# Reading an Interface on a MarR Family Regulator

The target was a MarR family transcriptional regulator from Pseudomonadota; the sequence shown may be one domain of it. Proteins of this family typically bind DNA and control transcription. The binder was a 77-residue minibinder.

Target sequence: MQLIYARESNADVPHGLIHLMSRTNMAIWQLITQRTSSLGGLTGMQASVLLLLACRQSMTSVDLAREYKLYPSGITRLIDRLVSRGLIQRVPCERDRRVTYLLATRDGKETASQLPSVFDGAYAILFDGMNEKDIDALKRCLRHMLLNARAAEELSNSPVNQSFLT

Starting binder sequence: GLTAKSTKAAIKALENAFENKEVSAKDALEIVKEIHEAYDSDDELLRSTSDSIDEYIELEFKHLETIIRAYGGDDDN

Folding the sequences together gives this model.
């Protein structure tokens, strides 16, 4: 039997799990920020974006907004801060002038090289007191939920929907 | 006002109103949008707000939107 946080009402199916997952995510970013702030004053999300761009060739701001689930204005401010600090740069796409790619600069890659150890420190704090069995179980549950969510999304994008009524 | 404190207070008040069923999911999502637009348009707030506070406030907006969508809109069909 799967245990889920339940609402007060007697018959309510548990609804607190989504609230708990959302608050946990926020707490994780705050913990990461706490640790990355000592590295040049970066927020955790700024640091995460910088590391992602240093590891990949390039991404667009739309890609980043989708990856981090931020409002467009929020991702724009985050990008502007990284650009103003000389850690990333904007490069226009030759094929489509509406598209701008984001790349880590040389200074950005150097800063990014220090981030894995900082993140590992945050993860060690986050998982303290949890054994491997608990962590593995959490991973399995989260992966199962992601598969279910993706399967539901695939059904809404069926060939009927792809004939473009979506 | 649209200070960081005022924005956090507005977000919390809306969450409470939604959880107490004082506002529908549809109306709550619209009010979230309005609060976010007011936050975005406050040049003085953003000039004086640290990056970490701005990031936290954006996360609070997404949390509230997540809660409203998870517990409200689907059930109104």
């Amino acid at each position: 039997m799967q245990l889920i946080y339940a609402r007060e009402s007697n018959a309510d199916v548990p609804h607190g799990l989504i609230h708990l997952m959302s608050r946990t995510n926020m707490a994780i970013w705050q913990l990461i920020t706490q640790r990355t702030s000592s590295l040049g004053g970066l927020t955790g999300m700024q640091a995460s974006v910088l590391l992602l761009l240093a590891c990949r060739q390039s991404m667009t701001s739309v890609d980043l907004a989708r990856e981090y689930k931020l409002y467009p204005s929020g991702i724009t401010r985050l990008i502007d801060r990284l650009v103003s600090r000389g850690l990333i740069q904007r490069v226009p796409c030759e094929r489509d002038r509406r598209v701008t790619y984001l790349l880590a600069t040389r200074d950005g890659k150097e800063t990014a090289s220090q981030l894995p150890s900082v993140f590992d420190g945050a993860y060690a704090i986050l998982f303290d007191g949890m054994n491997e069995k608990d962590i593995d179980a959490l991973k399995r549950c989260l992966r199962h939920m992601l598969l279910n969510a993706r399967a539901a999304e695939e059904l809404s994008n069926s060939p009927v929907n792809q004939s473009f009524l979506t | 006002g649209l200070t960081a404190k005022s924005t956090k207070a507005a977000i919390k008040a809306l969450e409470n109103a939604f959880e107490n069923k004082e506002v529908s999911a549809k109306d709550a999502l619209e009010i979230v949008k309005e609060i976010h637009e007011a936050y975005d348009s406050d040049d003085e707030l953003l000039r004086s707000t640290s990056d970490s506070i701005d990031e936290y406030i954006e996360l609070e907006f997404k949390h509230l939107e997540t809660i409203i969508r998870a517990y409200g809109g689907d059930d109104d069909n």

Every structure and every outcome below was computed by a structure prediction model, and none has been confirmed by experiment.

The site on the target combined three kinds of surface. Arginines R23, R77, R81 and R85 supplied positive charge. Residues such as V13, I18, M26, W29 and M45 offered greasy contacts, and Y71, in a loop, offered an aromatic ring. Most of the starting binder's contacts came from its helix 4, where D51, D54, E58 and E60 formed salt bridges with target arginines, while Y56 and L59 packed among them. Helix 1 added a salt bridge from E15 to R23, and helix 2 brought H36 to target Y71. This starting design was the first incumbent.

## 1. H36→Y with E60→R

This variant changed H36, in helix 2, to tyrosine and E60, in helix 4, to arginine. Due to the two edits, the interaction was predicted to be severely undermined, and the incumbent stayed. H36 had packed on target Y71, while E60 had formed a salt bridge with R23 and packed on M26. The model could not place either new side chain reliably. Charge probably contributed, since R60 would put a positive group where a negative one had faced R23, but the pair was not separated here.

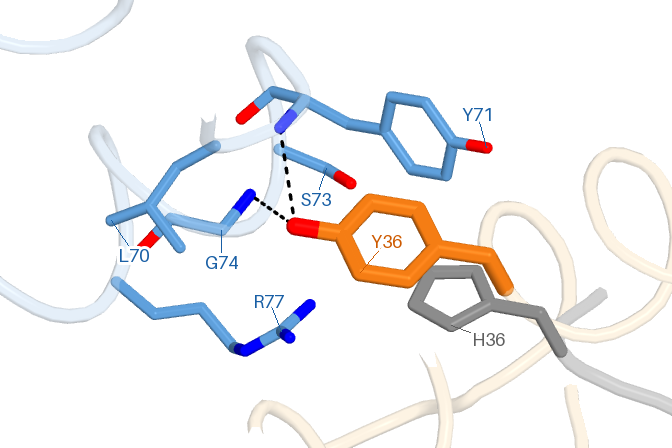
H36→Y near target residues Y71, S73 and R77, with the old side chain in gray, the new one in orange and the target's residues in blue. The close-ups each come from a single predicted structure, whose polar contacts are dashed; the discussion ignores those that don't recur across predictions.

## 2. D51→Q

The single edit D51→Q fell in helix 4. The modeled complex suggested that it greatly loosened binding to the target versus the incumbent, which was kept. D51 had formed a salt bridge with R81, packed on that residue and on Q46, and hydrogen-bonded to Q46. Q51 had no dependable placement. Glutamine is polar but uncharged, so the loss of the salt bridge is a likely reason.

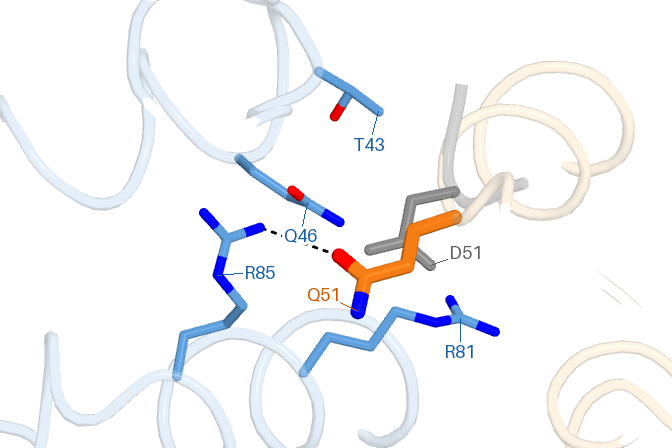
D51→Q and the target residues Q46, R81 and R85.

## 3. A70→S

Here A70, late in helix 4, became serine, a small and slightly more polar residue. Against the target, A70→S made for a better predicted binder, and it became the incumbent. Residue 70 packed on I18 both before and after. Elsewhere, D54 gained packing and a salt bridge with R81, and E55 gained packing on T43 but lost its hydrogen bond to T33 and its packing on M45. The direct contact does not explain the gain, and the changes around it were mixed.

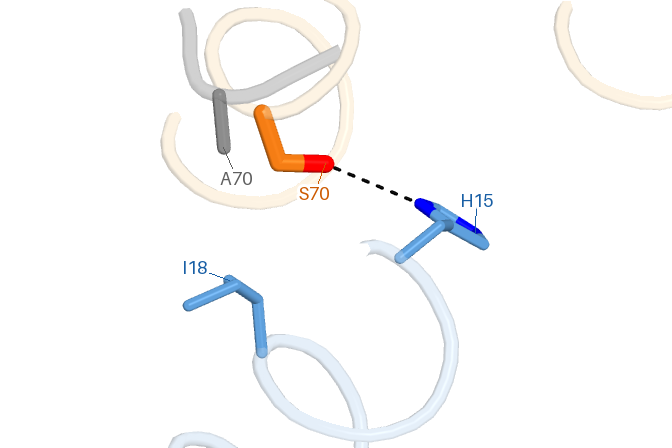
A70→S beside target residues H15 and I18.

## 4. D51→L with F61→I

Both edits lay in helix 4: D51→L and F61→I. With them swapped in, the binder ended up far weaker by prediction, and the incumbent was retained. D51 by now had salt bridges to both R81 and R85, along with its hydrogen bond to Q46. F61 only grazed target Y71. Neither replacement settled into a trustworthy position. Leucine cannot pair with arginine through charge, which probably hurt, but this variant alone could not apportion the damage.

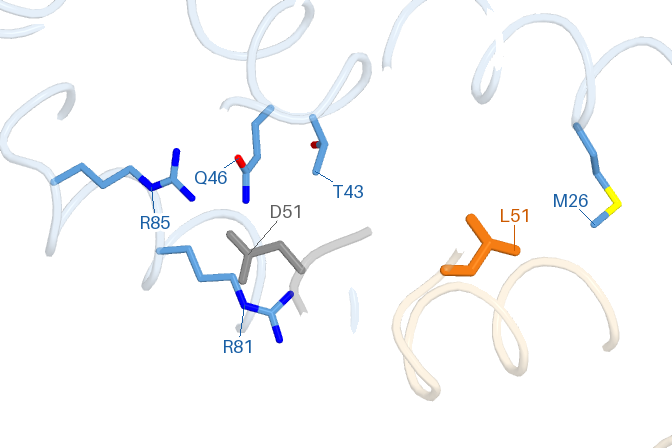
D51→L laid onto the earlier design's pose, near target residues Q46, R81 and R85.

## 5. H36→R with Y56→Q

This variant joined H36→R in helix 2 to Y56→Q in helix 4. Due to the pair, the interaction was predicted to be undermined, and the incumbent held its place. R36 still packed on target Y71, as H36 had. Y56 had packed on M26 and Q30, whereas Q56 made only slight contact with Q30. Nearby, L59 lost M26, E60 lost its salt bridge with R23, and K62 lost target Y71, while D51 and E55 gained contacts with Q46 and M45. Losing the aromatic ring at 56 may have mattered, though the edits came together.

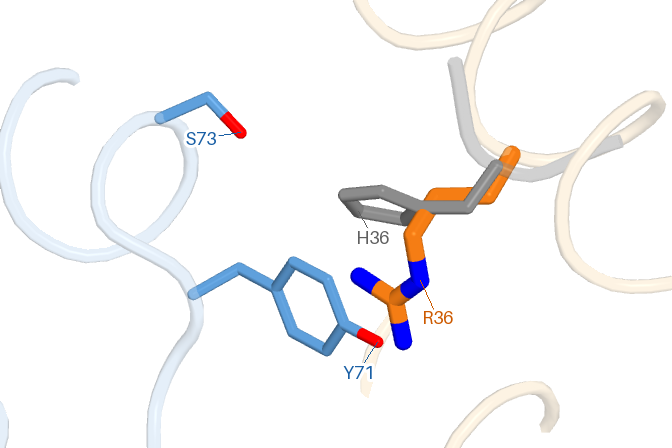
H36→R with target residues Y71 and S73.

## 6. E58→K with E65→L

Two helix 4 glutamates were replaced, E58 by lysine and E65 by leucine. The modeled complex suggested that the pair loosened binding drastically versus the incumbent, which remained in place. E58 had formed a salt bridge with R77 and packed on G74; E65 had hydrogen-bonded to target Y71. After the edits, neither position could be modeled with confidence. Lysine would set positive charge against R77, a plausible cause of trouble, but the share owed to E65→L is unknown.

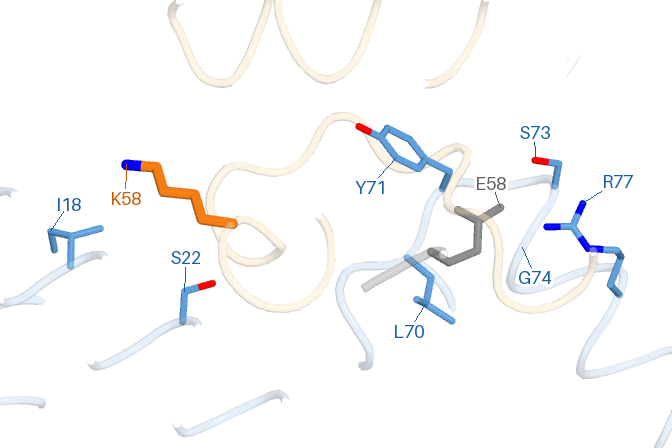
E58→K laid onto the earlier design's pose, near target residues Y71, G74 and R77.

## 7. I67→F

I67, in helix 4, was exchanged for the larger, aromatic phenylalanine. Against the target, I67→F made for a worse predicted binder, so the incumbent was unchanged. I67 had packed on H15 and H19; F67 kept H19 but lost H15. E55 meanwhile gained a hydrogen bond to Q46 and a salt bridge with R81, which did not make up the difference. Phenylalanine's extra bulk may have suited this spot less well.

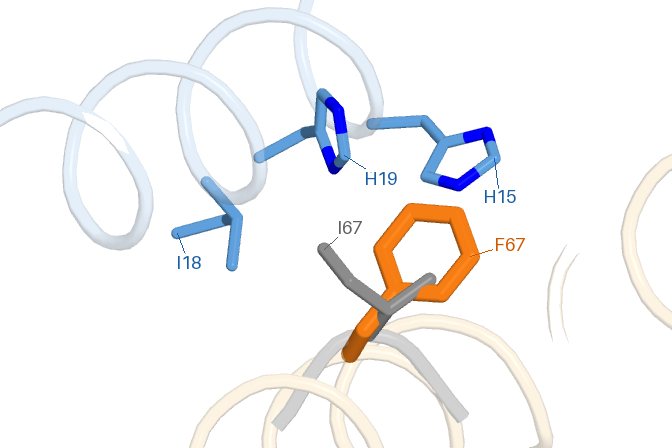
I67→F among target residues H15, I18 and H19.

## 8. K8→L with H36→Y

This variant put leucine in place of K8, in helix 1, and brought tyrosine back to position 36, in helix 2. With both swapped in, the binder ended up stronger by prediction, and the pair was carried forward. Residue 8 had no steady contact with the target before or after. H36 had packed on target Y71; Y36 packed on Y71 and S73. E55 also regained packing on M45, and E65 added packing on Y71. Tyrosine's larger aromatic side chain could account for the wider contact at 36, but K8→L cannot be ruled out as a contributor.

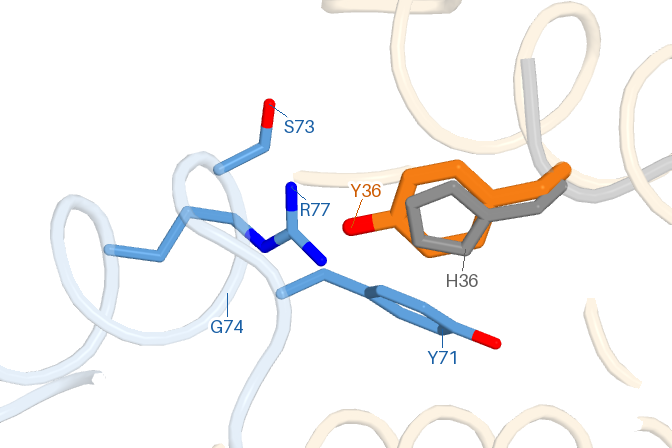
H36→Y with target residues Y71, S73 and R77.

## 9. E65→V with I67→N

Two nearby helix 4 positions changed, E65 to valine and I67 to asparagine. Due to these edits, the interaction was predicted to be badly undermined, and the incumbent stood. E65 had hydrogen-bonded to and packed on target Y71; V65 merely skimmed Y71 and L165. I67 had packed on H19, and N67 held no lasting contact. H63 gained a hydrogen bond to H19, while Y36 lost S73. Valine cannot replace the side-chain hydrogen bond, and asparagine is a poorer greasy surface than isoleucine, so either edit may have contributed.

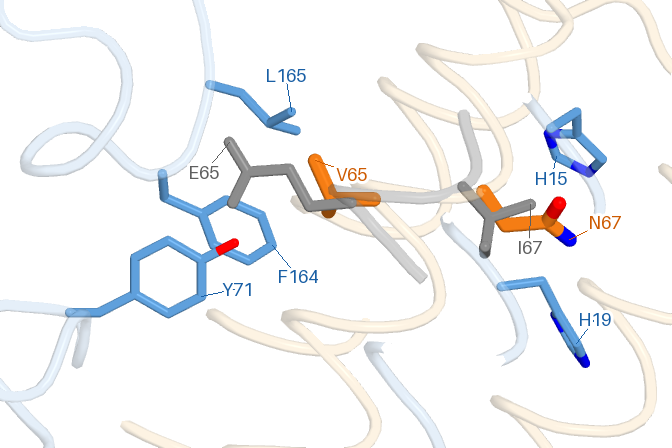
E65→V and I67→N near target residues H19, Y71 and L165.

## 10. F61→I

F61→I, seen earlier beside a change at D51, was now tried alone in helix 4. The modeled complex suggested that it loosened binding to the target by a wide margin versus the incumbent, which was kept. F61 had only brushed target Y71, and the model gave I61 no reliable position. So slight a contact does not explain so large an effect. The result does show that F61→I was enough on its own to cause a severe predicted loss.

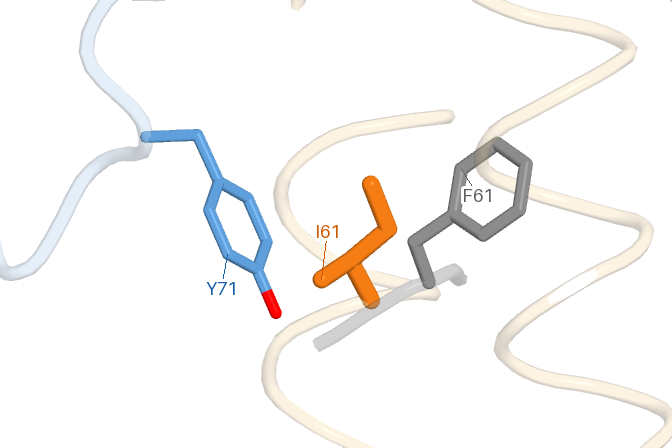
F61→I beside target Y71.

## 11. E55→T with E65→Q

Two more helix 4 glutamates were edited, E55 to threonine and E65 to glutamine. Against the target, the pair made for a far worse predicted binder, and the incumbent stayed. E55 had hydrogen-bonded to T43 and packed on T43 and M45; E65 had hydrogen-bonded to and packed on target Y71. Neither new residue was placed with any certainty. Both edits removed negative charge, and threonine is also shorter, but the variant does not show which change mattered more.

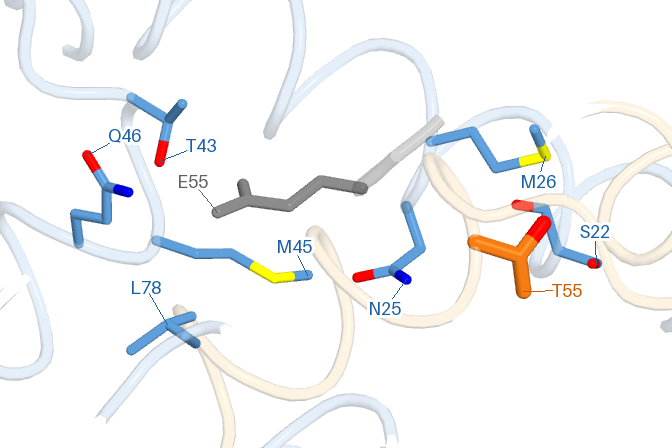
E55→T laid onto the earlier design's pose, near target residues T43, M45 and Q46.

## 12. K5→E with E19→V

Both edits were in helix 1: K5→E and E19→V. With them swapped in, the binder ended up stronger by prediction and became the incumbent. Residue 5 had no steady target contact in either version. E19 had barely reached H19, whereas V19 packed on V13. The binder's own Y71 gained packing on V13 and I18 and lost H15, and Y36 lost S73. A greasy valine against V13 is a sensible match, although K5→E came with it.

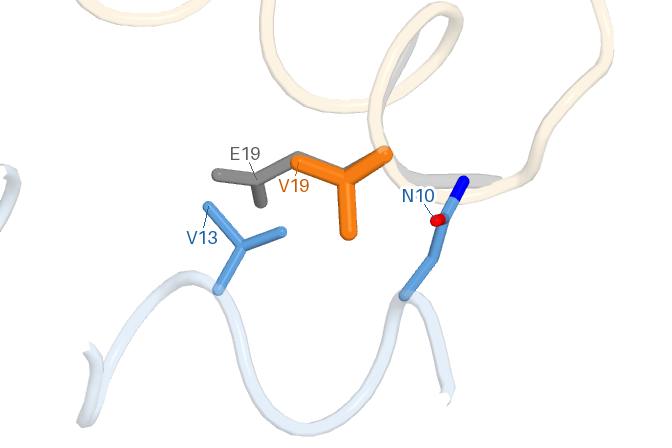
E19→V with target residues N10 and V13, the old binder laid onto the new pose.

## 13. L46→Y with S52→V

L46, in helix 3, became tyrosine, and S52, in helix 4, became valine. Due to the two edits, the interaction was predicted to be undermined, and the incumbent was retained. Residue 46 packed on R77 before and after, while V52 packed on T33, which S52 had only grazed. Y36 gained a hydrogen bond to S73, and the backbone of F61 gained one to target Y71. Against that, D54 lost packing on R77, E58 on G74 and L59 on M45. The edited positions do not explain the decline; the losses around them may.

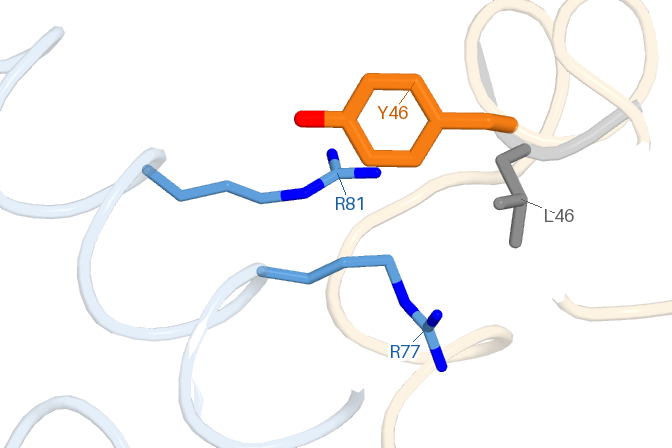
L46→Y near target residues R77 and R81.

## 14. E15→D with E60→Q

This variant shortened E15, in helix 1, to aspartate and made E60, in helix 4, a neutral glutamine. The modeled complex suggested that the pair loosened binding versus the incumbent, which held. Both glutamates had formed salt bridges with R23. D15 now only grazed H19, and Q60 kept its packing on M26 without the salt bridge. D51 lost packing on Q46 and H63 on R23, while I67 gained I18. Weaker charge pairing at R23 is the likely reason, with the two edits' shares unresolved.

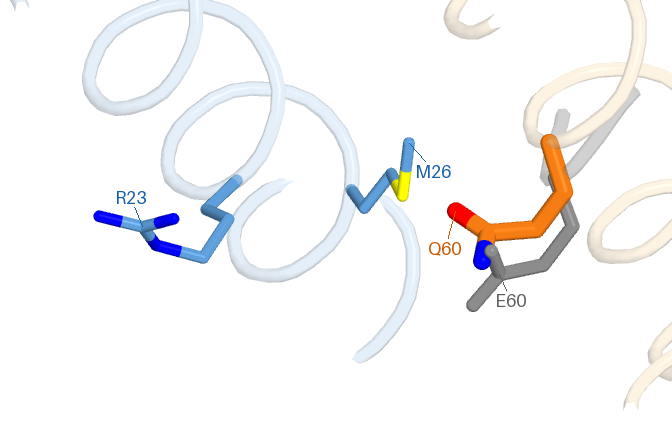
E60→Q with target residues R23 and M26.

## 15. Y36→M with Y56→H

Two tyrosines were replaced, Y36 in helix 2 by methionine and Y56 in helix 4 by histidine. Against the target, the pair made for a worse predicted binder, and the incumbent was left as it stood. Y36 had packed on target Y71 and L165; M36 kept only Y71. Y56 had packed on M26 and Q30, and H56 scarcely met M26. V32 and K33 also lost F164, and H63 lost packing on S22, while D40 gained packing on S73. Smaller contact surfaces at 36 and 56 may explain the drop, but the edits were not tested apart.

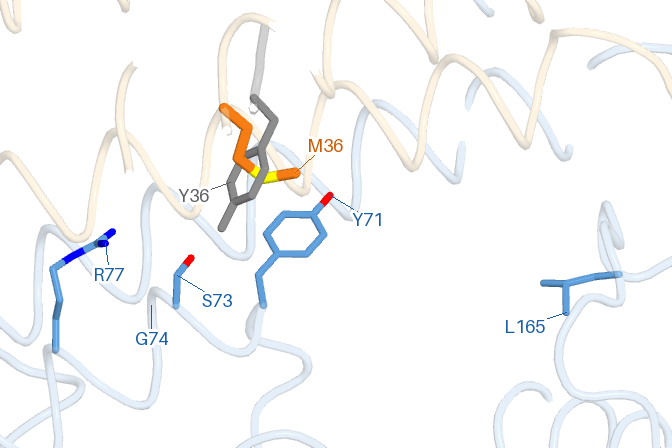
Y36→M with target residues Y71, S73 and L165.

## The final design

The best design overall was the variant that introduced K5→E and E19→V, which also carried A70→S, K8→L and H36→Y. It was predicted to be far better than the starting design, with a confidently modeled interface.

Final binder sequence: GLTAESTLAAIKALENAFVNKEVSAKDALEIVKEIYEAYDSDDELLRSTSDSIDEYIELEFKHLETIIRSYGGDDDN

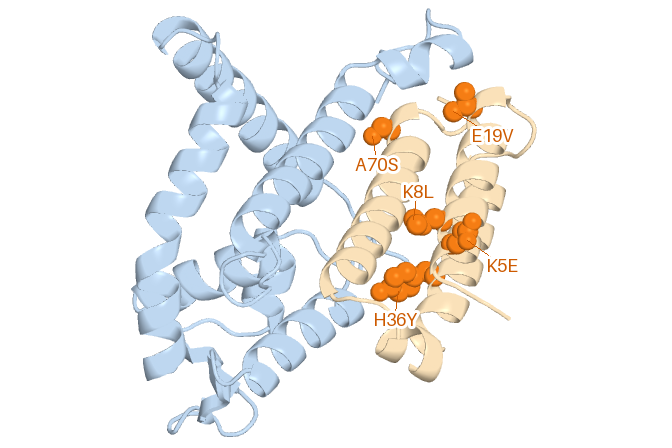
The whole final complex, with the target in pale blue, the binder in pale orange and the side chains that differ from the start as orange spheres.

## What this target wants from a binder

The predictions favor an acidic face on helix 4 opposite the target's arginines. D51 has the clearest support: glutamine there was costly on its own, and leucine failed alongside F61→I. E58 facing R77 and E60 facing R23 fit the same pattern, as does E15 on helix 1, though their replacements were tested only in company. D54 and D40 also pair with arginines in the final model but were never varied. Positive side chains facing these arginines look like a poor choice.

Around target Y71, the predictions favor tyrosine at 36 and glutamate at 65. Tyrosine at 36 appeared in both a losing and a winning pair, so its benefit is likely rather than isolated. Every change at 65 coincided with a large loss, always beside another edit. E55, near T43 and M45, also seems worth keeping, on the evidence of one paired variant.

Greasy contacts need the right shape as well as the right character. Isoleucine at 67 was preferred to phenylalanine in a direct test, and tyrosine at 56 looks useful against M26 and Q30. Valine at 19 suits V13, though it arrived with K5→E. Serine at 70 helped by itself, for reasons the contacts leave open. F61 should stay: isoleucine there was severely damaging alone, even though F61 hardly meets the target, a reminder that a residue's visible contacts do not always reveal its importance.